Engineer: The target is the flagellar protein FliJ from Methylococcaceae: MTLRSKRLAVISNLKAIQEKNALEVLGLSQRKLNDIQTQIDSLKNYRQDYHNKLLQLGSEGNDVAKIQEFRSFMDKLDKAIAGQEQVKRTLEKEVAQRKQEWELKYQNSRSIEKIHSGALKTEQKQAEKREQNQQDESAARIGRNTNFGTNGA

The starting design is an 83-residue minibinder: MHMTDEELEDNRKILAELMKQAGSLEAMEEKINNLDADEELKEELIFLRDLAASIFPGVKLTEENAEEFAEKAVEAYKEKMAQ

The predicted pose of the binder on its target:
Amino acid sequence: MTLRSKRLAVISNLKAIQEKNALEVLGLSQRKLNDIQTQIDSLKNYRQDYHNKLLQLGSEGNDVAKIQEFRSFMDKLDKAIAGQEQVKRTLEKEVAQRKQEWELKYQNSRSIEKIHSGALKTEQKQAEKREQNQQDESAARIGRNTNFGTNGA
Amino acid sequence: MHMTDEELEDNRKILAELMKQAGSLEAMEEKINNLDADEELKEELIFLRDLAASIFPGVKLTEENAEEFAEKAVEAYKEKMAQ
Repeated sequence: MTLRSKRLAVISNLKAIQEKNALEVLGLSQRKLNDIQTQIDSLKNYRQDYHNKLLQLGSEGNDVAKIQEFRSFMDKLDKAIAGQEQVKRTLEKEVAQRKQEWELKYQNSRSIEKIHSGALKTEQKQAEKREQNQQDESAARIGRNTNFGTNGA
Repeated sequence: MHMTDEELEDNRKILAELMKQAGSLEAMEEKINNLDADEELKEELIFLRDLAASIFPGVKLTEENAEEFAEKAVEAYKEKMAQ
């Protein structure tokens, strides 16, 4: 006969696996967000370098075709940055969703562990009661044998 | 094989979690055999899995349907034992 605490331990382990998997999914989503931020920062740095070069070209003497080429490419950089910022906002929502999912699994795992701990405590008390009853029965038998013929109880 | 109502309810919960994680009744047998559990509990879970497989062969198990299929397996057990 399998004890309830042992059945609850199986449930607790299975729920812990679900929490671990949700935490890994959350971790992956956080890494995606970190990666996109790094890409955005790199694009912004590159755009700043291009802006500085355009200012230098304007102050030193003008090749109109060259200046227009720089402006056109800066437009493309700005559009790329805006696109990546939009992807970043989507990833922020994904991270928030994955965190909520993990928090639910975490609370479920904690709830089962509390029930499991309670079942262990109940079973320990029942085992102690059975052991005490057996000791009392054995002591009563020993007392009758030891006090042979003198026990008025 | 005899399971009390309390054991059966606990086994329903275990079964539902196994169904969610295995994705199919076919995959559940190996997962049950690999549990850190005594042989009596594994036999009980295998019996319930086999009963579910006899009634719902080839179903795809998901997080959304696993609780219902575990409940149906337990209901089938109760009907079988009532005869």

Where does it sit?

Analyst: Mainly along the target's first helix, from Arg4 to Gln18, and on the loop residues Met1 and Thr2 before it. The binder's first helix supplies most of the contacts. Every structure and outcome here is a model's prediction, plausible but never measured.

Engineer: Summarise the binding consequence of Glu17Gln, Leu18Val and Asp38Ser in the binder.

Analyst: Greatly reduced binding is predicted. In the starting design, Glu17 forms a salt bridge with target Lys15, Leu18 rests against target Leu14, and Asp38 hydrogen-bonds to target Thr2. The variant has no reliable placement, but losing a charge and shortening the other side chains could loosen both ends of the site.

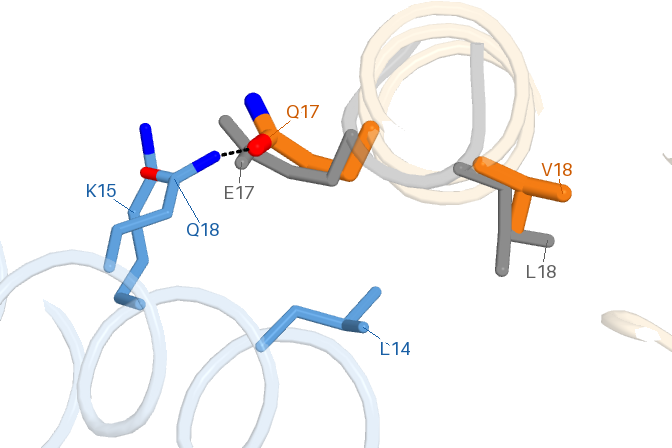
Glu17Gln and Leu18Val near target Leu14, Lys15 and Gln18, with old side chains gray, new ones orange and target residues blue. Dashes in these pictures mark polar contacts in a single prediction; the text counts only contacts that most of the models share.

Engineer: Characterise the outcome of Asp10Ser, Asn11Tyr and Leu41Met.

Analyst: Severely impaired binding is predicted, with no dependable pose. All three original residues touch target Arg7, Asn11 through a hydrogen bond, and Asp10 also pairs with target Arg4. Serine cannot supply that charge, and tyrosine may crowd Arg7.

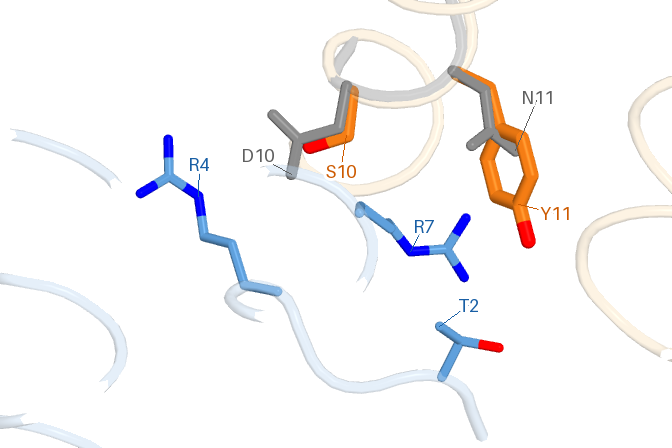
Asp10Ser and Asn11Tyr overlaid on the earlier pose, beside target Thr2, Arg4 and Arg7.

Engineer: If we introduce Asp36Glu and Glu44Ala, should the binder improve?

Analyst: No, expect a decline. Binder Asp36 only grazes target Val10, whereas Glu44 makes a salt bridge with target Arg7. Removing that acid is the likelier cause, though the new placement is uncertain.

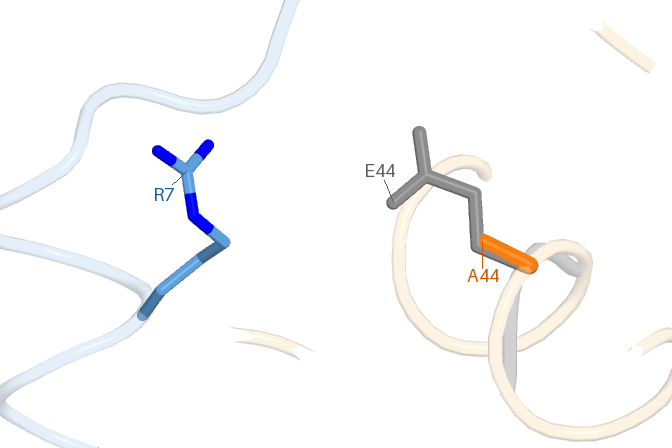
Glu44Ala beside target Arg7.

Engineer: What is the consequence of Lys13His, Glu17Asp and Ala37Ile?

Analyst: Reduced binding is predicted, without a trustworthy pose. Binder Lys13 lies against target Ile11, and Ala37 brushes target Val10. Aspartate keeps the charge at 17 but may be too short to reach target Lys15 well.

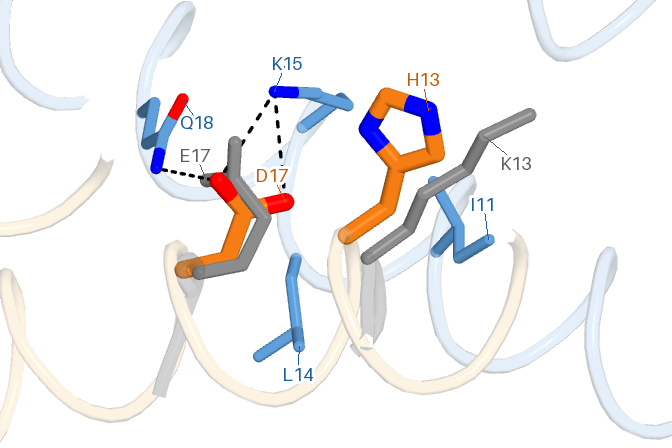
Glu17Asp and Lys13His near target Ile11, Leu14, Lys15 and Gln18.

Engineer: How would you characterise Glu7Asp with Gln21Asn?

Analyst: Improved binding is predicted, so this becomes the parent sequence. Binder Asp7 keeps the packing and salt bridge with target Arg7. Gln21 lay against target Leu14 and Gln18 and hydrogen-bonded to the Leu14 backbone, while Asn21 only skims Gln18 here. These contacts don't explain the gain.

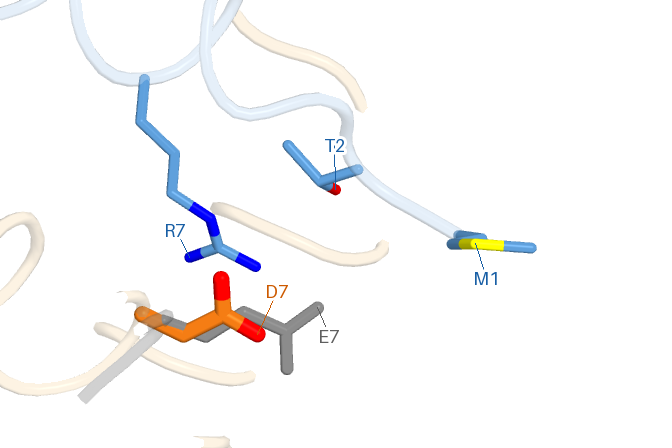
Glu7Asp near target Met1, Thr2 and Arg7.

Engineer: Should we expect improvement from Asn11Gln and Ser54Gly?

Analyst: No, expect a steep decline and no settled pose. Glutamine's extra carbon may misplace the amide that hydrogen-bonds to target Arg7. Binder Ser54 has no lasting target contact, but glycine could destabilise the third helix.

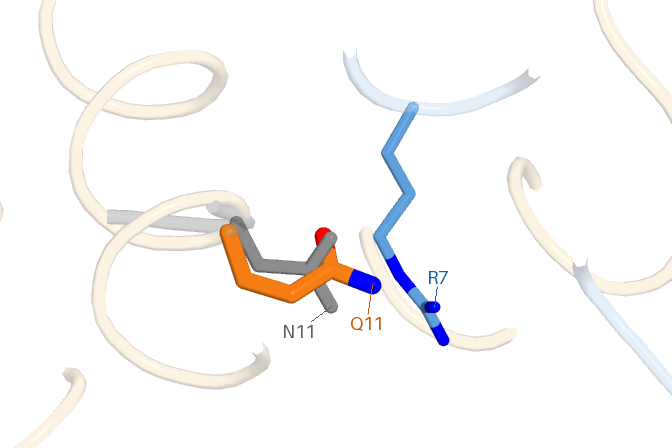
Asn11Gln beside target Arg7.

Engineer: Summarise the effect of Lys13Leu, Gly23Asp and Glu44Asp.

Analyst: Binding is predicted to weaken. Binder Leu13 touches target Ile11 as lysine did, and loop position 23 stays clear of the target. Asp44 loses the salt bridge with target Arg7, suggesting that this acid needs glutamate's reach.

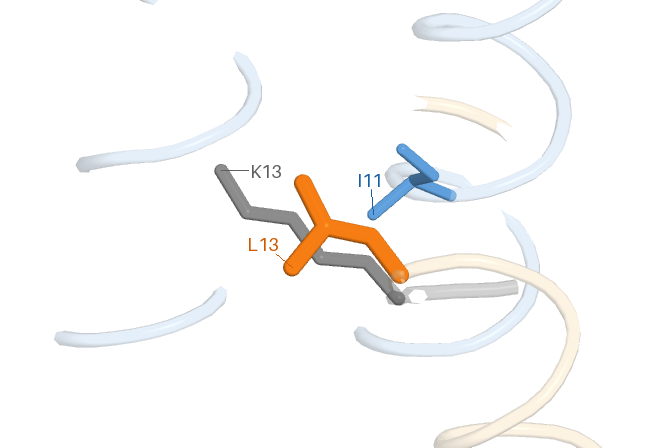
Lys13Leu beside target Ile11.

Engineer: Characterise Asn11Ala, Leu25Tyr and Phe56Tyr together.

Analyst: Modelled binding is badly impaired, and the placement is unclear. Alanine cannot make Asn11's hydrogen bond to target Arg7. Binder Leu25 and Phe56 make no steady target contact, although replacing them could disturb the fold.

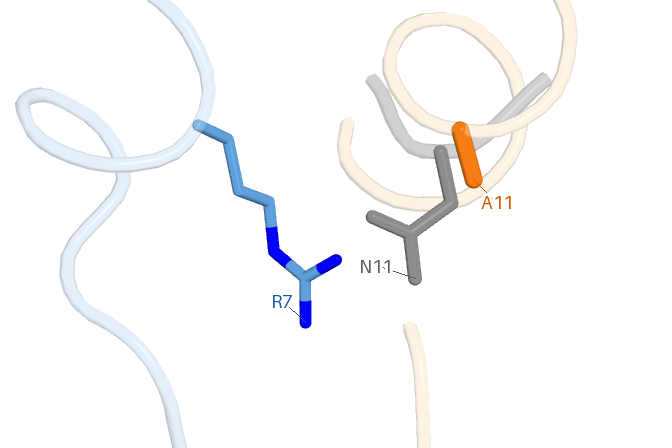
Asn11Ala beside target Arg7.

Engineer: Would Glu6Trp and Glu44Tyr improve the binder?

Analyst: No, expect a large decline. The parent's Glu6 pairs with target Arg4, and its Glu44 with target Arg7. Aromatic rings can stack against arginine, but no convincing pose emerges, perhaps because these add bulk while removing charge.

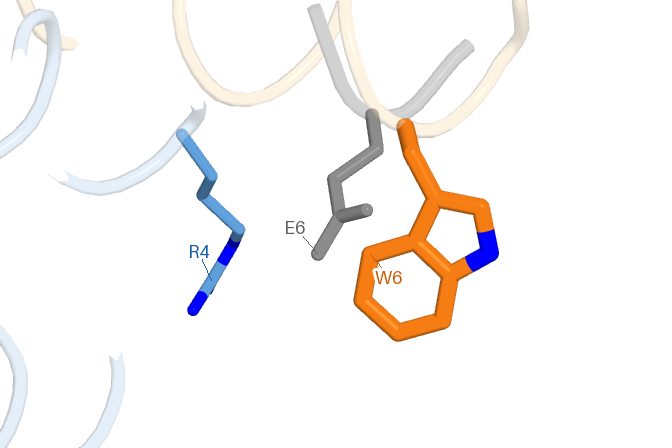
Glu6Trp beside target Arg4.

Engineer: What follows from Asn11Asp, Leu35Glu and Glu44Gln?

Analyst: Sharply reduced binding is predicted, with no reliable pose. An acid at binder position 11 might suit target Arg7, but Gln44 gives up an existing salt bridge to it. Glu35 also puts a charge where leucine covered the nonpolar target Val10, which is probably costly.

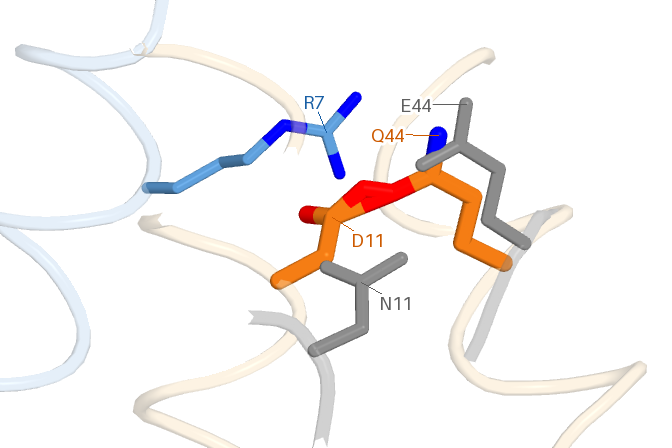
Glu44Gln and Asn11Asp overlaid on the parent's pose, beside target Arg7.

Engineer: Characterise the outcome of Asp7Glu and Glu17Ser.

Analyst: Impaired binding is predicted. Binder position 7 keeps its salt bridge with target Arg7 either way. Ser17 still touches target Leu14 but loses both the packing and the salt bridge with Lys15, the more visible explanation, though reverting position 7 may contribute.

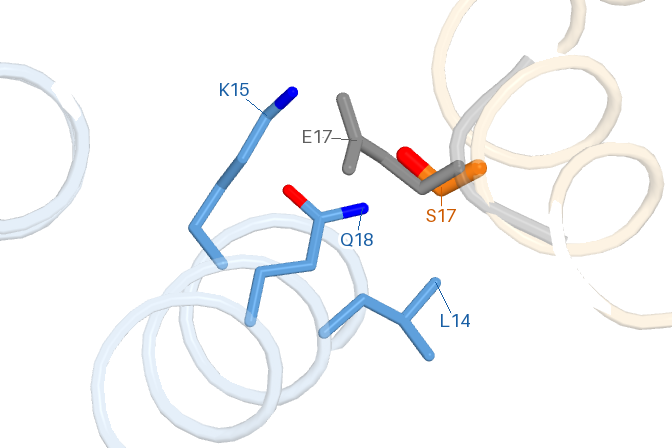
Glu17Ser near target Leu14, Lys15 and Gln18.

Engineer: If we introduce Asn11Tyr, Ile14Tyr and Asp38Ser, should binding improve?

Analyst: No, expect a major decline, with the pose unresolved. Binder Ile14 nestles among target Arg7, Val10 and Ile11, where a tyrosine may not fit. The other swaps put the hydrogen bonds to target Arg7 and Thr2 at risk.

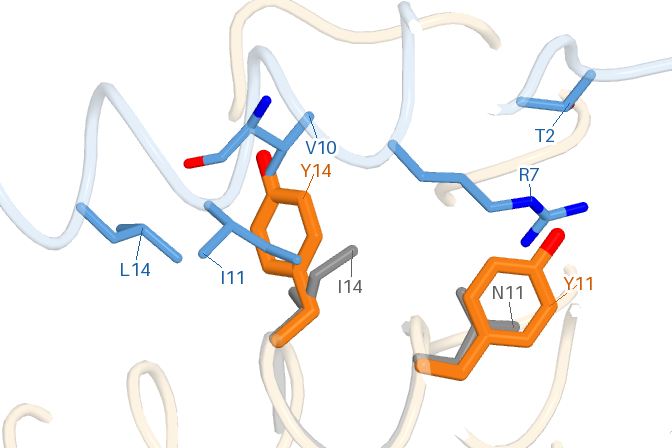
Ile14Tyr and Asn11Tyr overlaid on the parent's pose, near target Thr2, Arg7, Val10, Ile11 and Leu14.

Engineer: Summarise the consequence of Met28Ile, Lys31Trp and Ala52Val.

Analyst: Enhanced binding is predicted, and all three enter the parent sequence. Lys31, on the binder's second helix, had no steady target contact, but Trp31 lies against target Leu14 and Ile17. Covering that hydrophobic surface plausibly helps, though positions 28 and 52, which stay off the target, could act through the fold. Meanwhile, binder Glu40 stops packing against target Met1, and binder Lys13 sits near the like-charged target Arg4.

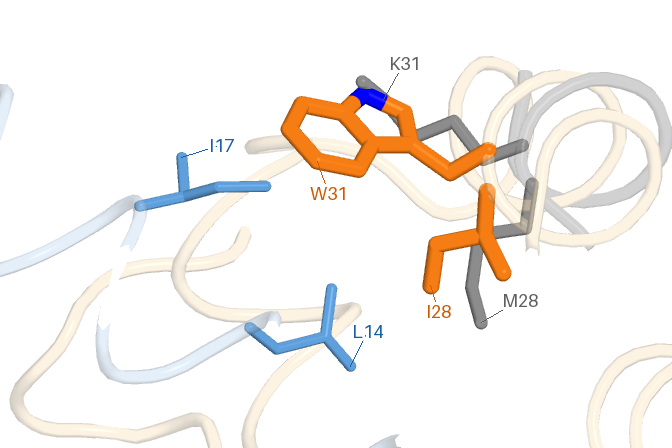
Lys31Trp and Met28Ile, with target Leu14 and Ile17.

Engineer: How do Ile14Leu and Glu40Gln fare?

Analyst: Heavily impaired binding is predicted, with no credible placement. Leucine branches differently from isoleucine and may fit poorly among target Arg7, Val10 and Ile11. Binder Glu40 hydrogen-bonds to the backbone of target Met1, which neutral glutamine may do less well.

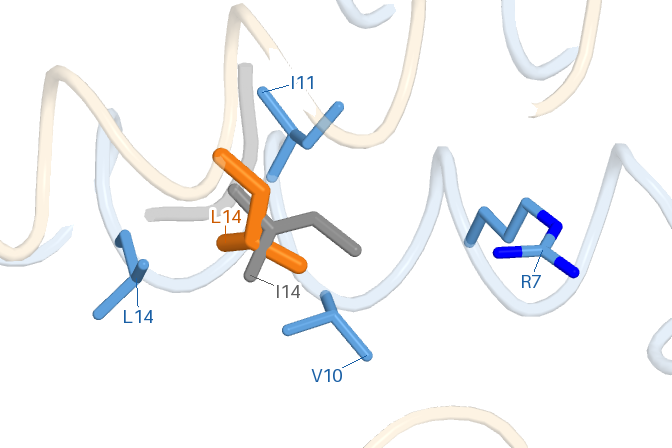
Ile14Leu among target Arg7, Val10, Ile11 and Leu14.

Engineer: Should we expect Glu6Ser, Lys13Trp and Lys20Ile to improve the binder?

Analyst: Yes, improvement is expected, making this the parent sequence. Binder Lys13 touched target Ile11, whereas Trp13 spreads across target Leu8, Ile11, Lys15 and Ile112. Ile20 keeps lysine's contact with target Gln18, and the two swaps remove positive charges near target Arg4 and Lys15. Broader packing and less repulsion probably outweigh the loss of Glu6's salt bridge with target Arg4 and of binder Leu35's contact with target Leu14.

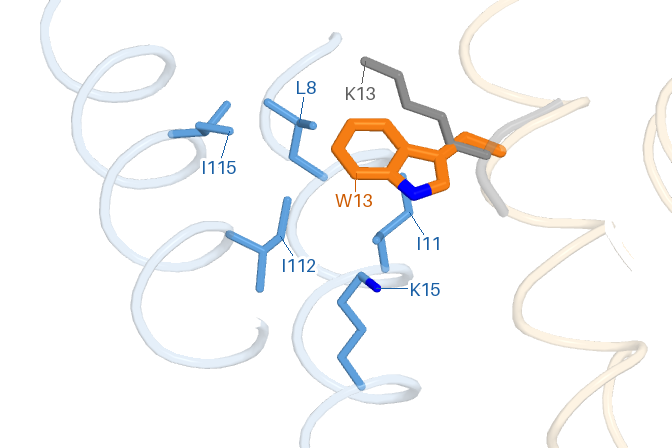
Lys13Trp near target Leu8, Ile11, Lys15, Ile112 and Ile115.

Engineer: Summarise the consequence of Glu17Arg and Leu18Tyr.

Analyst: Greatly reduced binding is predicted, and the pose is uncertain. The parent's Glu17 pairs with target Lys15 and hydrogen-bonds to target Gln18. Arginine would likely repel that lysine, while tyrosine may be too large for Leu18's place against target Leu14.

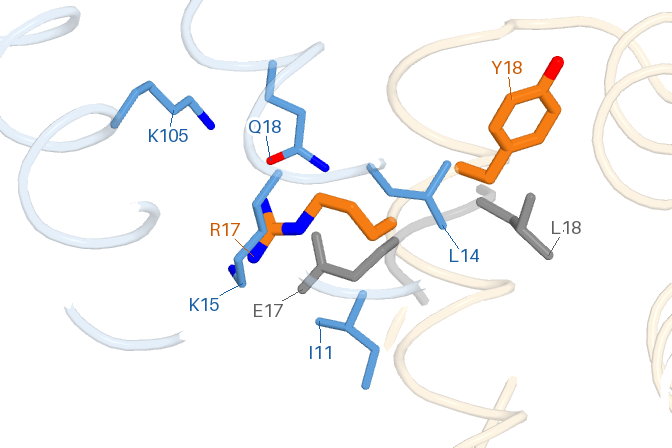
Glu17Arg and Leu18Tyr overlaid on the parent's pose, near target Ile11, Leu14, Lys15, Gln18 and Lys105.

Engineer: Which design is best overall?

Analyst: The one carrying Glu6Ser, Glu7Asp, Lys13Trp, Lys20Ile, Gln21Asn, Met28Ile, Lys31Trp and Ala52Val: MHMTDSDLEDNRWILAELMINAGSLEAIEEWINNLDADEELKEELIFLRDLVASIFPGVKLTEENAEEFAEKAVEAYKEKMAQ

It is predicted to bind far better than the start, with a confidently modelled interface. In this complex, binder Asn21 hydrogen-bonds to target Gln18 and the backbone of target Leu14.

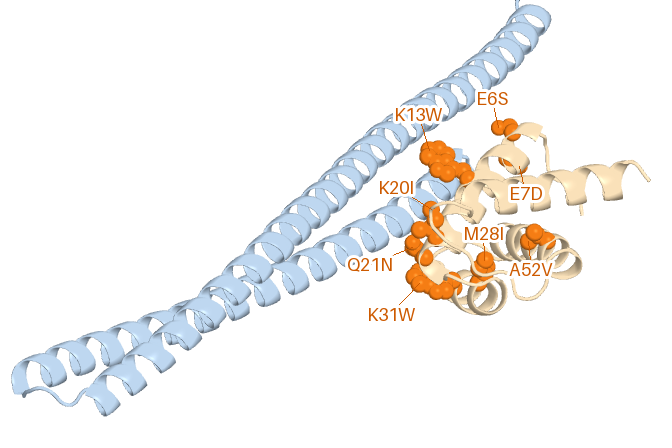
The final complex, with the target pale blue, the binder pale orange and side chains that differ from the start as orange spheres.

Engineer: What does this target want from a binder?

Analyst: The predictions favor hydrophobic cover for its first helix, with acids facing its basic residues. On the binder, that means Ile14 against target Val10 and Ile11, Leu18 against target Leu14, and Leu35 against target Val10, extended by large aromatics at 13 and 31.

Target Arg7 is the polar hub, met by binder Asp7, Asn11 and Glu44. Binder Asp10 pairs with target Arg4, Glu17 with target Lys15, and Glu63 with target Lys105, while Asp38 and Glu40 hydrogen-bond to the target's opening loop.

The predictions argue against replacing binder Asn11 or Ile14, shortening or neutralising Glu17 or Glu44, and placing positive charges near target Arg4 or Lys15. Since every variant combines swaps, these preferences are inferences, best supported at binder positions 11, 17 and 44, where varied replacements all accompany weaker predicted binding.